Side-chain swaps in a minibinder against peptidyl-tRNA hydrolase

The binder covers two neighbouring stretches on the surface of a peptidyl-tRNA hydrolase from Opisthokonta. One is a loop between helices that displays an asparagine, a tryptophan and a proline. The other is a turn between strands, where a second proline sits among two glutamates and a tyrosine. The 71-residue minibinder meets them with its first two helices and the connecting loop. All structures here are computed, and every gain, loss or tie in binding is a prediction rather than a measurement.

Target sequence: MATKKIVQYVAIRKDLSSSLNWPAGAIIAQACHACTAVIVSYRDDPYSVEYTRELDRMHKVVVEVASEEALTKLSEKLAENKMDYKLWIEQPENYPTCLATKPYPRDEISKFFKKFKLYQ

Starting binder: MKREEALEIYRELIKRLVEGEQNPNFYFNRLKRIAKEIGSEEALKIVEEAQKEFKPEDAEKLIKKLEEVLQ

In silico complex, binder last:
């Protein structure tokens, strides 16, 4: 029987480092914000419950998106397909930086992220 | 964004800059981007000069300079 692997996808703007010179620690914190927010927002969801059943075995796929526009388009596509996610809007300037999905079976979520490279 | 809004954002970001939870350049890059967004060359110059040798005790002076050009 094929196992149903539950993962989170995280998309981070690559231009934060490449063009805006944000330091690595600040960019990592953005992803942490999105992941914390999404898992708390959807903590009672069956996929979140399954994902966090073994806290030492959680998996994430972290991808790059090129820009604020690319991130916004990804966010819109996820919303159009009724997928649950958190778009991180850095305060106080209301600046989108990254997003993290609710946990999903890889089969249900991976298609939205296939065109993006793994974050390097 | 309006200059009053930008000034409130500057106060918050400078407060975070002083708290030191992230590399100072994280905050200065955001301060500079806001200056460009509102089209204030004066604010941009003030922020760029402060970035050269910023010390936490400079925070109030930096805020005051920004208030003078944005109000």
């Amino acid at each position: 029987m094929a196992t149903k692997k539950i993962v989170q996808y995280v998309a981070i703007r690559k231009d934060l480092s490449s063009s805006l010179n944000w330091p690595a620690g600040a960019i990592i914190a953005q992803a942490c914000h999105a992941c914390t927010a999404v898992i708390v927002s959807y903590r009672d969801d069956p996929y979140s419950v399954e994902y966090t059943r073994e806290l030492d075995r959680m998996h994430k796929v972290v991808v790059e998106v090129a820009s604020e526009e690319a991130l916004t388009k990804l966010s819109e596509k996820l919303a159009e397909n009724k997928m649950d996610y958190k778009l991180w809007i850095e305060q106080p300037e209301n600046y989108p930086t990254c997003l993290a999905t609710k946990p999903y079976p890889r089969d249900e979520i991976s298609k939205f992220f296939k065109k993006f490279k793994l974050y390097q | 964004m309006k200059r009053e809004e930008a000034l409130e954002i500057y106060r918050e970001l400078i407060k975070r800059l002083v708290e030191g939870e992230q590399n100072p350049n994280f905050y200065f890059n955001r301060l500079k981007r806001i200056a460009k967004e509102i089209g204030s060359e004066e604010a941009l110059k003030i922020v760029e000069e402060a970035q050269k040798e910023f010390k936490p005790e400079d925070a109030e002076k930096l805020i005051k300079k920004l208030e003078e050009v944005l109000q």

Each candidate is built on the best design so far, called the current lead, and compared with it. Swaps always refer to binder residues.

If the starting binder is given Q22N, F26M and R33Y, it is predicted to bind the target less well. In the binder's loop, Q22 rests on target A26 and hydrogen-bonds to its backbone. On helix 2, F26 lies against target W22, P23 and A26, while R33 forms a salt bridge with target E93 and touches Y95. A shorter amide may miss the backbone, and tyrosine cannot form the salt bridge, but the candidate has no reliable bound structure in which to check either idea.

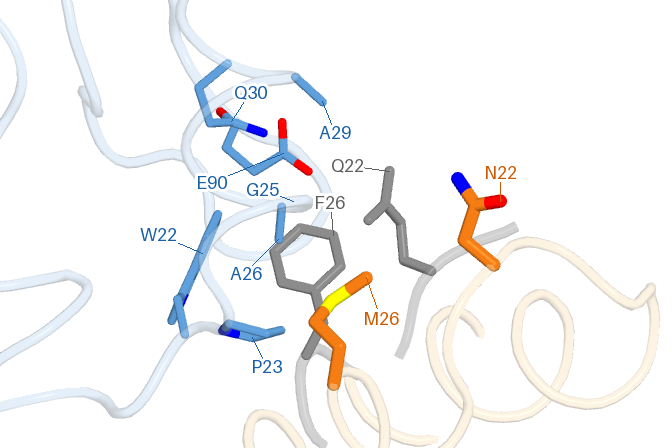
F26M and Q22N near target W22, P23 and A26, with old side chains in gray, new ones in orange and target residues in blue. Only one of the repeated predictions is pictured each time, with dashes for its possible hydrogen bonds; the text follows the consensus of the predictions, so the two can differ.

With L13H and F26V, the binder is predicted to grip the target far more weakly. L13, on helix 1, normally sits against target P92. Histidine is a more polar partner for that proline ring, and valine replaces the aromatic ring at 26 with a short, branched group that suits a helix less well. The complex cannot be modelled with confidence, and either swap could be responsible.

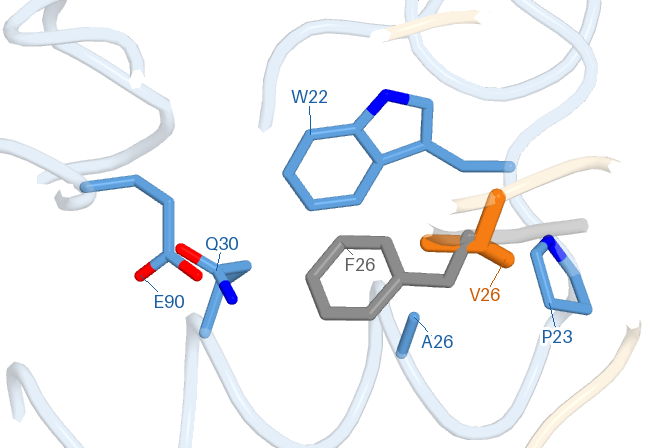
F26V beside target W22, P23 and A26.

Should I9F and L13K be adopted, the target is expected to be held much more loosely. Binder I9 touches target P92 and E93, one helical turn from L13. The swaps put a bulky ring and a charge where two aliphatic side chains meet the proline. No dependable pose emerges, so crowding and the cost of burying a lysine remain only plausible explanations.

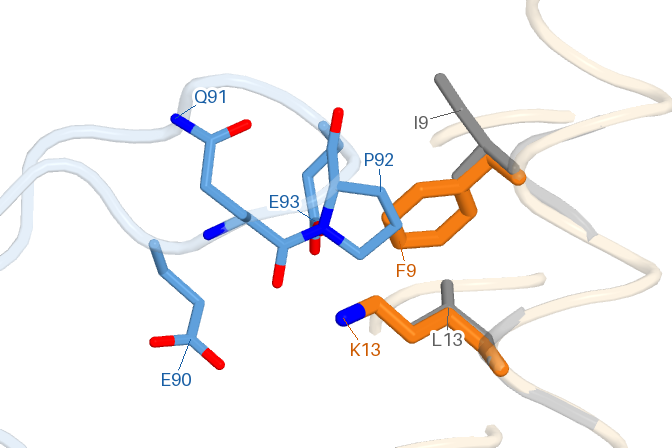
I9F and L13K, overlaid on the earlier design's pose, near target P92 and E93.

The modelled interface with F26L and R33E is likely far poorer than that of the current lead. Leucine keeps position 26 nonpolar but changes the shape offered to target W22 and P23. Glutamate at 33 puts a negative charge where arginine paired with target E93. Repulsion is a reasonable suspect, although the binder's placement is too uncertain to show it.

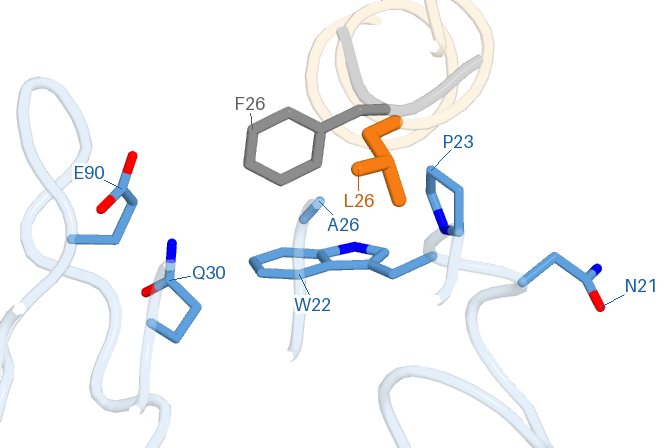
F26L, overlaid on the earlier design's pose, beside target W22, P23 and A26.

Predicted affinity for the R16E, R30M and I34M variant drops steeply. Binder R16 and R30 each form a salt bridge with target E90 and a hydrogen bond to the backbone of Q91. R30 also pairs with target E93 and leans on W22, whereas binder I34 only grazes E93. The candidate has no trustworthy pose, probably because neither glutamate nor methionine can take over an arginine's bonds to this acidic patch.

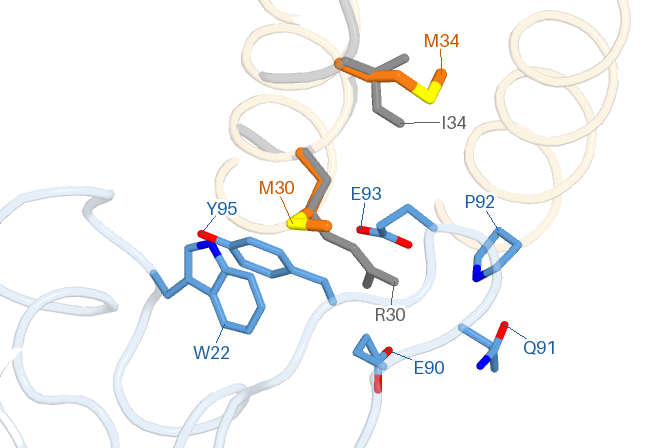
R30M and I34M, overlaid on the earlier design's pose, near target W22, E90 and E93.

Judged against the current lead, F26N and N29I improve predicted binding. Asparagine at 26 keeps contact with target P23 and A26 but, in this model, not with W22. One turn along helix 2, isoleucine gives up the hydrogen bonds that N29 made to the backbone of target L20 and N21, and instead nestles against N21 and W22. Nonpolar cover for the tryptophan may be worth more than those bonds, though the two swaps cannot be credited separately. Both are carried forward.

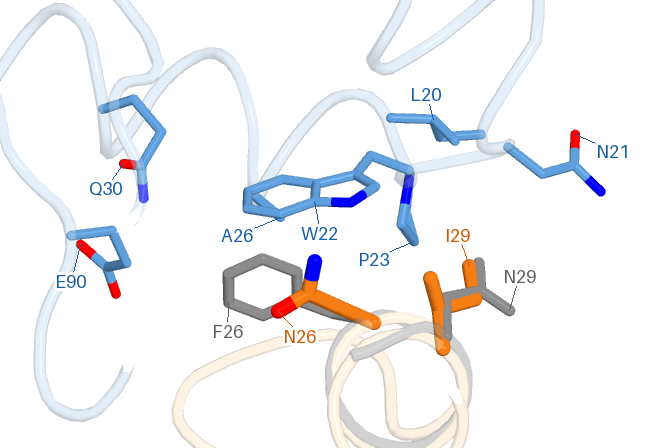
F26N and N29I along target L20, N21, W22, P23 and A26.

If the binder is given E12R, N26L and I29Y, it is expected to bind far worse. E12 on helix 1 borders target P92, and arginine reverses its charge. The other swaps enlarge the group at 29, next to target N21 and W22, and remove the polar amide at 26. Tyrosine may be too large for the space, but without a credible pose the cause stays open.

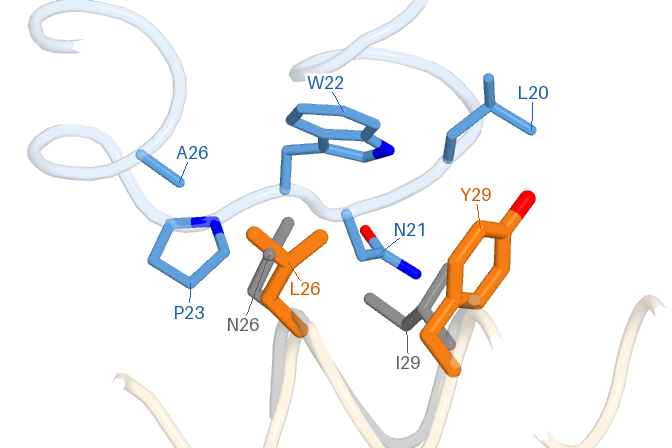
I29Y and N26L near target N21, W22, P23 and A26.

With N25S and E53N, the binder is expected to grip the target better. N25, on helix 2, has no persistent contact with the target, and serine there just brushes target P23. Position 53 lies in a binder loop and makes no lasting contact before or after. So small a change in contacts does not explain the gain. Both swaps enter the current lead.

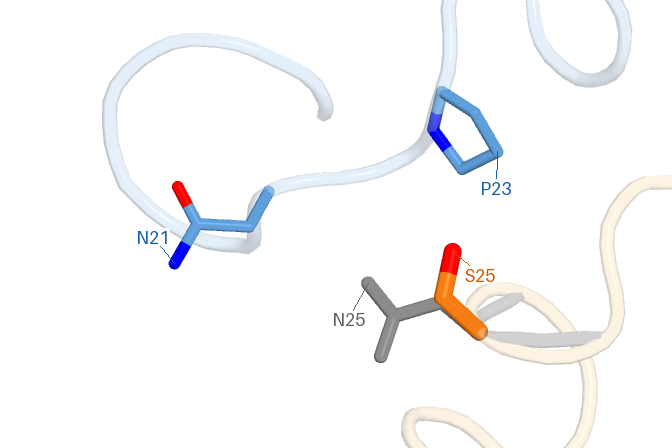
N25S beside target N21 and P23.

Should E5K and S25K be adopted, the modelled hold on the target stays about as tight. Lysine at 25 reaches further than serine and lies against target N21 and P23, while position 5 on helix 1 stays clear of the target. The added contact brings no evident net benefit in this pairing, and neither swap is kept.

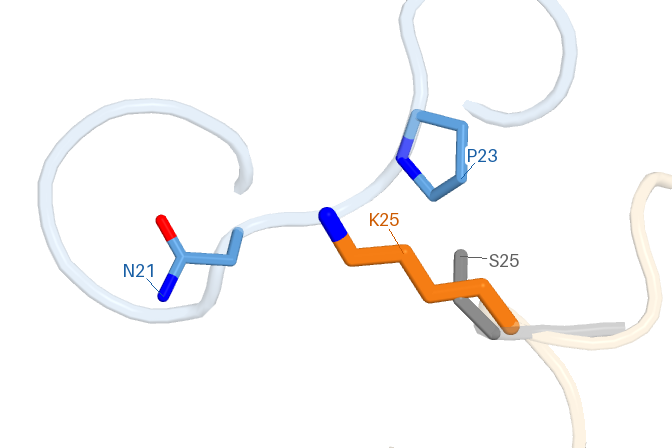
S25K next to target N21 and P23.

The computed interface with Y10F, S25K and K45A is likely better than that of the current lead. K25 again settles against target N21 and P23. Positions 10 on helix 1 and 45 on helix 3 make no sustained target contact with either side chain. Since S25K also appears in the preceding tie, its contacts alone do not account for the gain. The other swaps may act through the binder's own fold or charge, or E5K may have masked a benefit earlier. All three are carried forward.

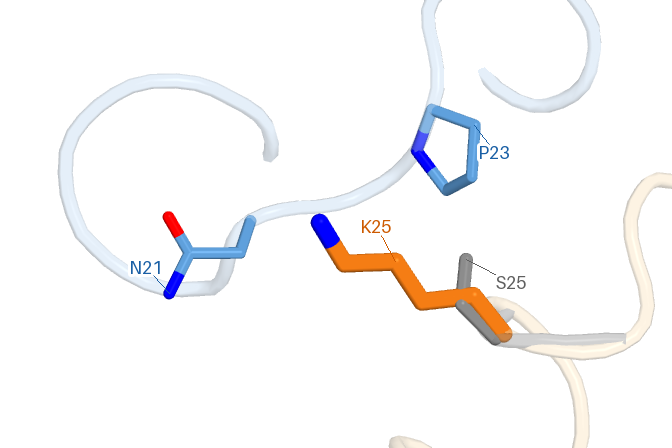
S25K with target N21 and P23.

Predicted affinity for the I9V, Q22E and N23R variant falls sharply. Valine at 9 still touches target P92 and E93, so the visible damage lies elsewhere. Binder E22 loses hold of target A26, consistent with a carboxylate being unable to donate a hydrogen bond as glutamine can. Binder R23 leaves target P23, on which the asparagine rested, and merely skims G25 and A26. Binder R16 also loses its salt bridge to target E90, and K25 its contacts, suggesting that the disturbance spreads across the interface.

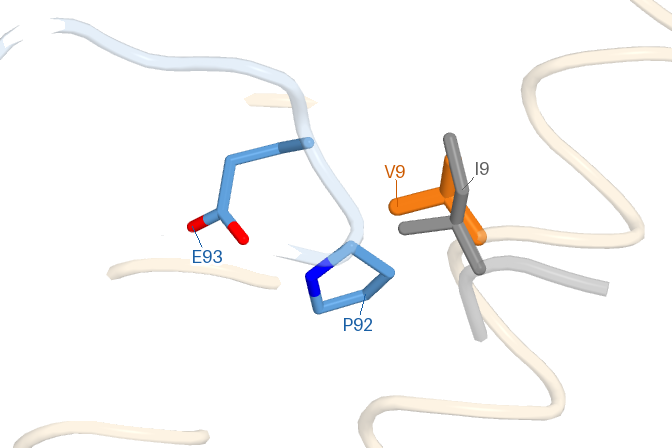
I9V beside target P92 and E93.

Judged against the current lead, N23P and N26F leave predicted binding essentially unchanged. Proline in the binder's loop touches target P23, as asparagine does. Phenylalanine at 26 meets target W22, P23 and A26, all of which N26 also reaches in the current lead. Meanwhile binder K25 parts from target N21, and R30 from W22. The tie suggests that position 26 accepts either residue, and the swaps are not retained.

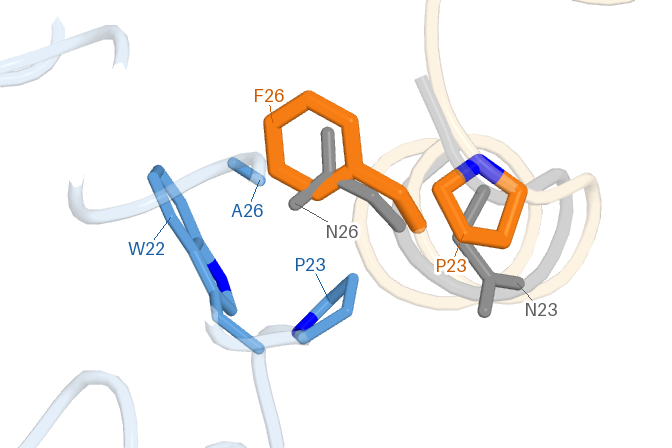
N26F and N23P near target W22, P23 and A26.

If the binder is given E12R and I29L, it is predicted to bind less well. R12 still lies against target P92, and L29 against N21 and W22, so the contacts do not explain the decline. Leucine's different branching may fit the tryptophan less closely, or a positive charge at 12 may sit badly near the binder's own R16.

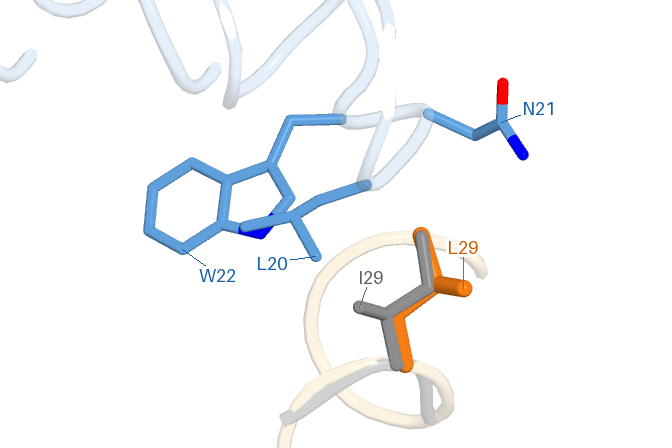
I29L beside target L20, N21 and W22.

With Q22W and R30L, the computed grip on the target is far weaker. Tryptophan replaces the slim amide that bonds to target A26 with a large ring system. Leucine at 30 might still cover target W22, but it cannot pair with E90 and E93 or bond to the Q91 backbone. No convincing pose results, as might follow from removing polar anchors on both stretches of the site.

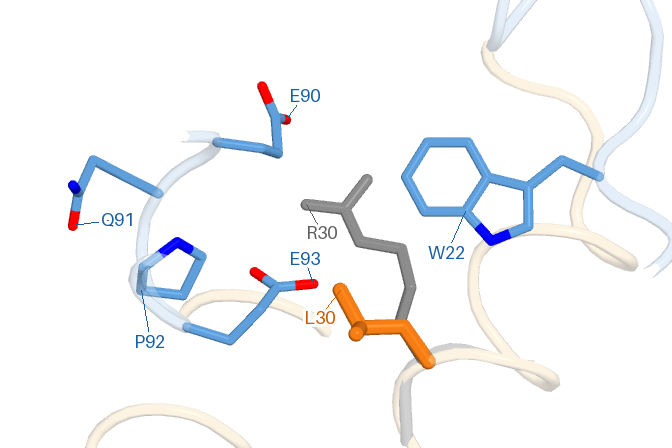
R30L, overlaid on the earlier design's pose, among target W22, E90, Q91 and E93.

Should E12Y and K25F be adopted, the target is predicted to be held much more weakly. Both swaps exchange a flexible, charged side chain for an aromatic one, at 12 beside target P92 and at 25 beside target N21 and P23. Aromatic rings often stack well on prolines, yet this candidate has no well-defined pose. One or both positions may lack room for a ring.

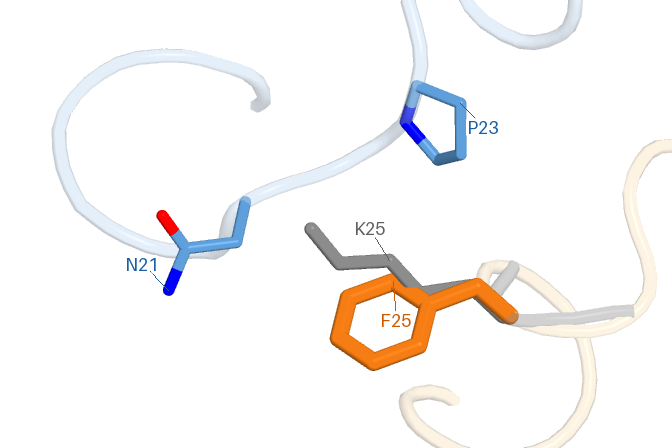
K25F, overlaid on the earlier design's pose, near target N21 and P23.

The modelled interface with E12I, R30K and R33V is likely much worse than that of the current lead. Lysine preserves the charge at 30 but lacks the broad guanidinium group that lets arginine engage target E90, Q91 and E93 together. Valine at 33 is probably too short for target Y95, which R33 still touches in the current lead, and isoleucine removes the charge beside target P92. The pose is unreliable, so the loss cannot be assigned to one swap.

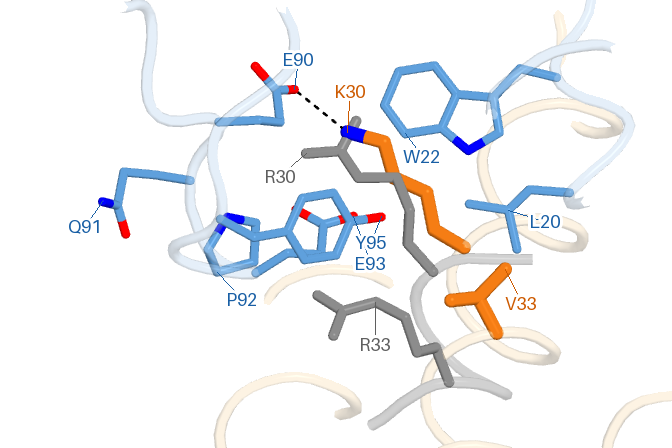
R30K and R33V near target W22, E90, E93 and Y95.

Predicted affinity for the E12R, R16E and I29V variant goes down by a wide margin. R12 keeps its contact with target P92. Binder E16, however, places a negative charge close to target E90, in place of a salt bridge and the hydrogen bond to Q91. The smaller V29 touches target N21 but no longer W22. Repulsion and lost cover of the tryptophan may both contribute.

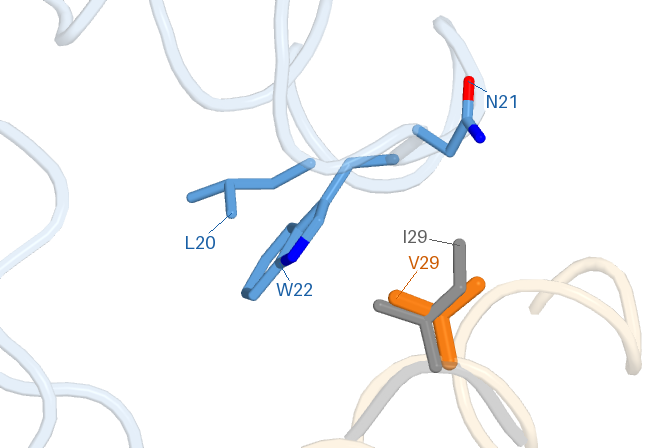
I29V beside target L20, N21 and W22.

Judged against the current lead, L13K, Q22N and K25L greatly diminish predicted binding. They put a charge where leucine meets target P92, shorten the side chain that bonds to target A26, and replace the lysine along target N21 and P23. The binder cannot be placed with any certainty. L13K and Q22N each appear in an earlier weakened candidate, which casts suspicion on them without isolating either.

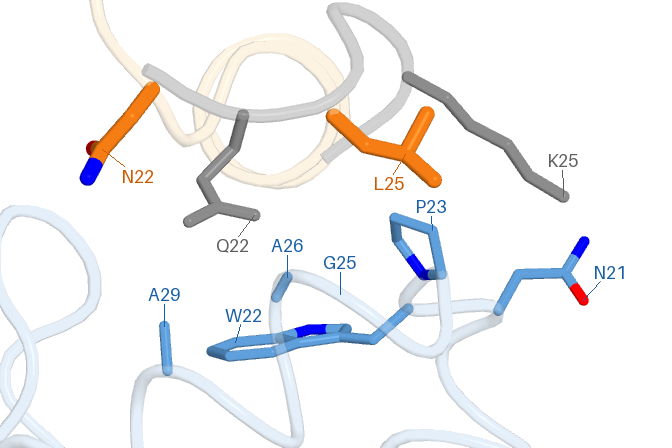
K25L and Q22N near target N21, P23 and A26.

The best design overall is the lead completed by Y10F, S25K and K45A. It differs from the start by Y10F, N25K, F26N, N29I, K45A and E53N, has a confidently modelled interface and is predicted to bind far better.

Final binder: MKREEALEIFRELIKRLVEGEQNPKNYFIRLKRIAKEIGSEEALAIVEEAQKNFKPEDAEKLIKKLEEVLQ

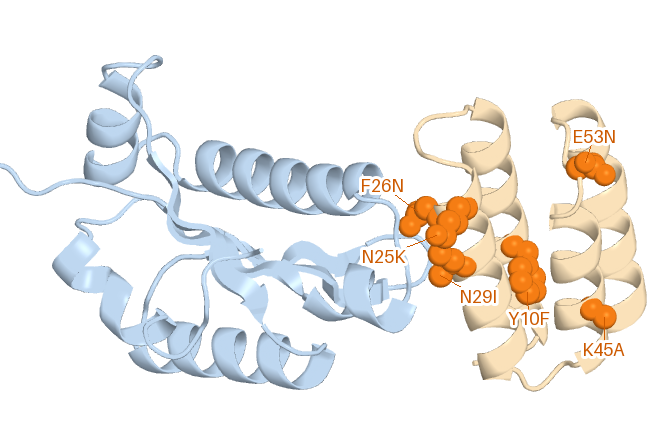
The final complex, with the target in pale blue, the binder in pale orange and side chains that differ from the start as orange spheres.

For this target, the predictions favor arginines at binder positions 16 and 30, which bond to target E90 and the Q91 backbone, with R30 also reaching E93 and W22. They favor aliphatic residues at 9 and 13 against target P92, with E12 alongside, and R33 against target Y95. On the target's other loop, they favor binder Q22 for its hydrogen bond to the A26 backbone and binder I29 against N21 and W22. Around target P23 there appears to be more latitude, with asparagine or proline at binder position 23, lysine or serine at 25, and asparagine or phenylalanine at 26.

The predictions weigh against acidic residues facing the target's glutamates, any replacement of R30 or Q22 tried here, polar or charged residues at 13, and aromatic rings at 9, 12, 25 or 29. Every candidate combines several swaps, so these preferences are inferences from combinations.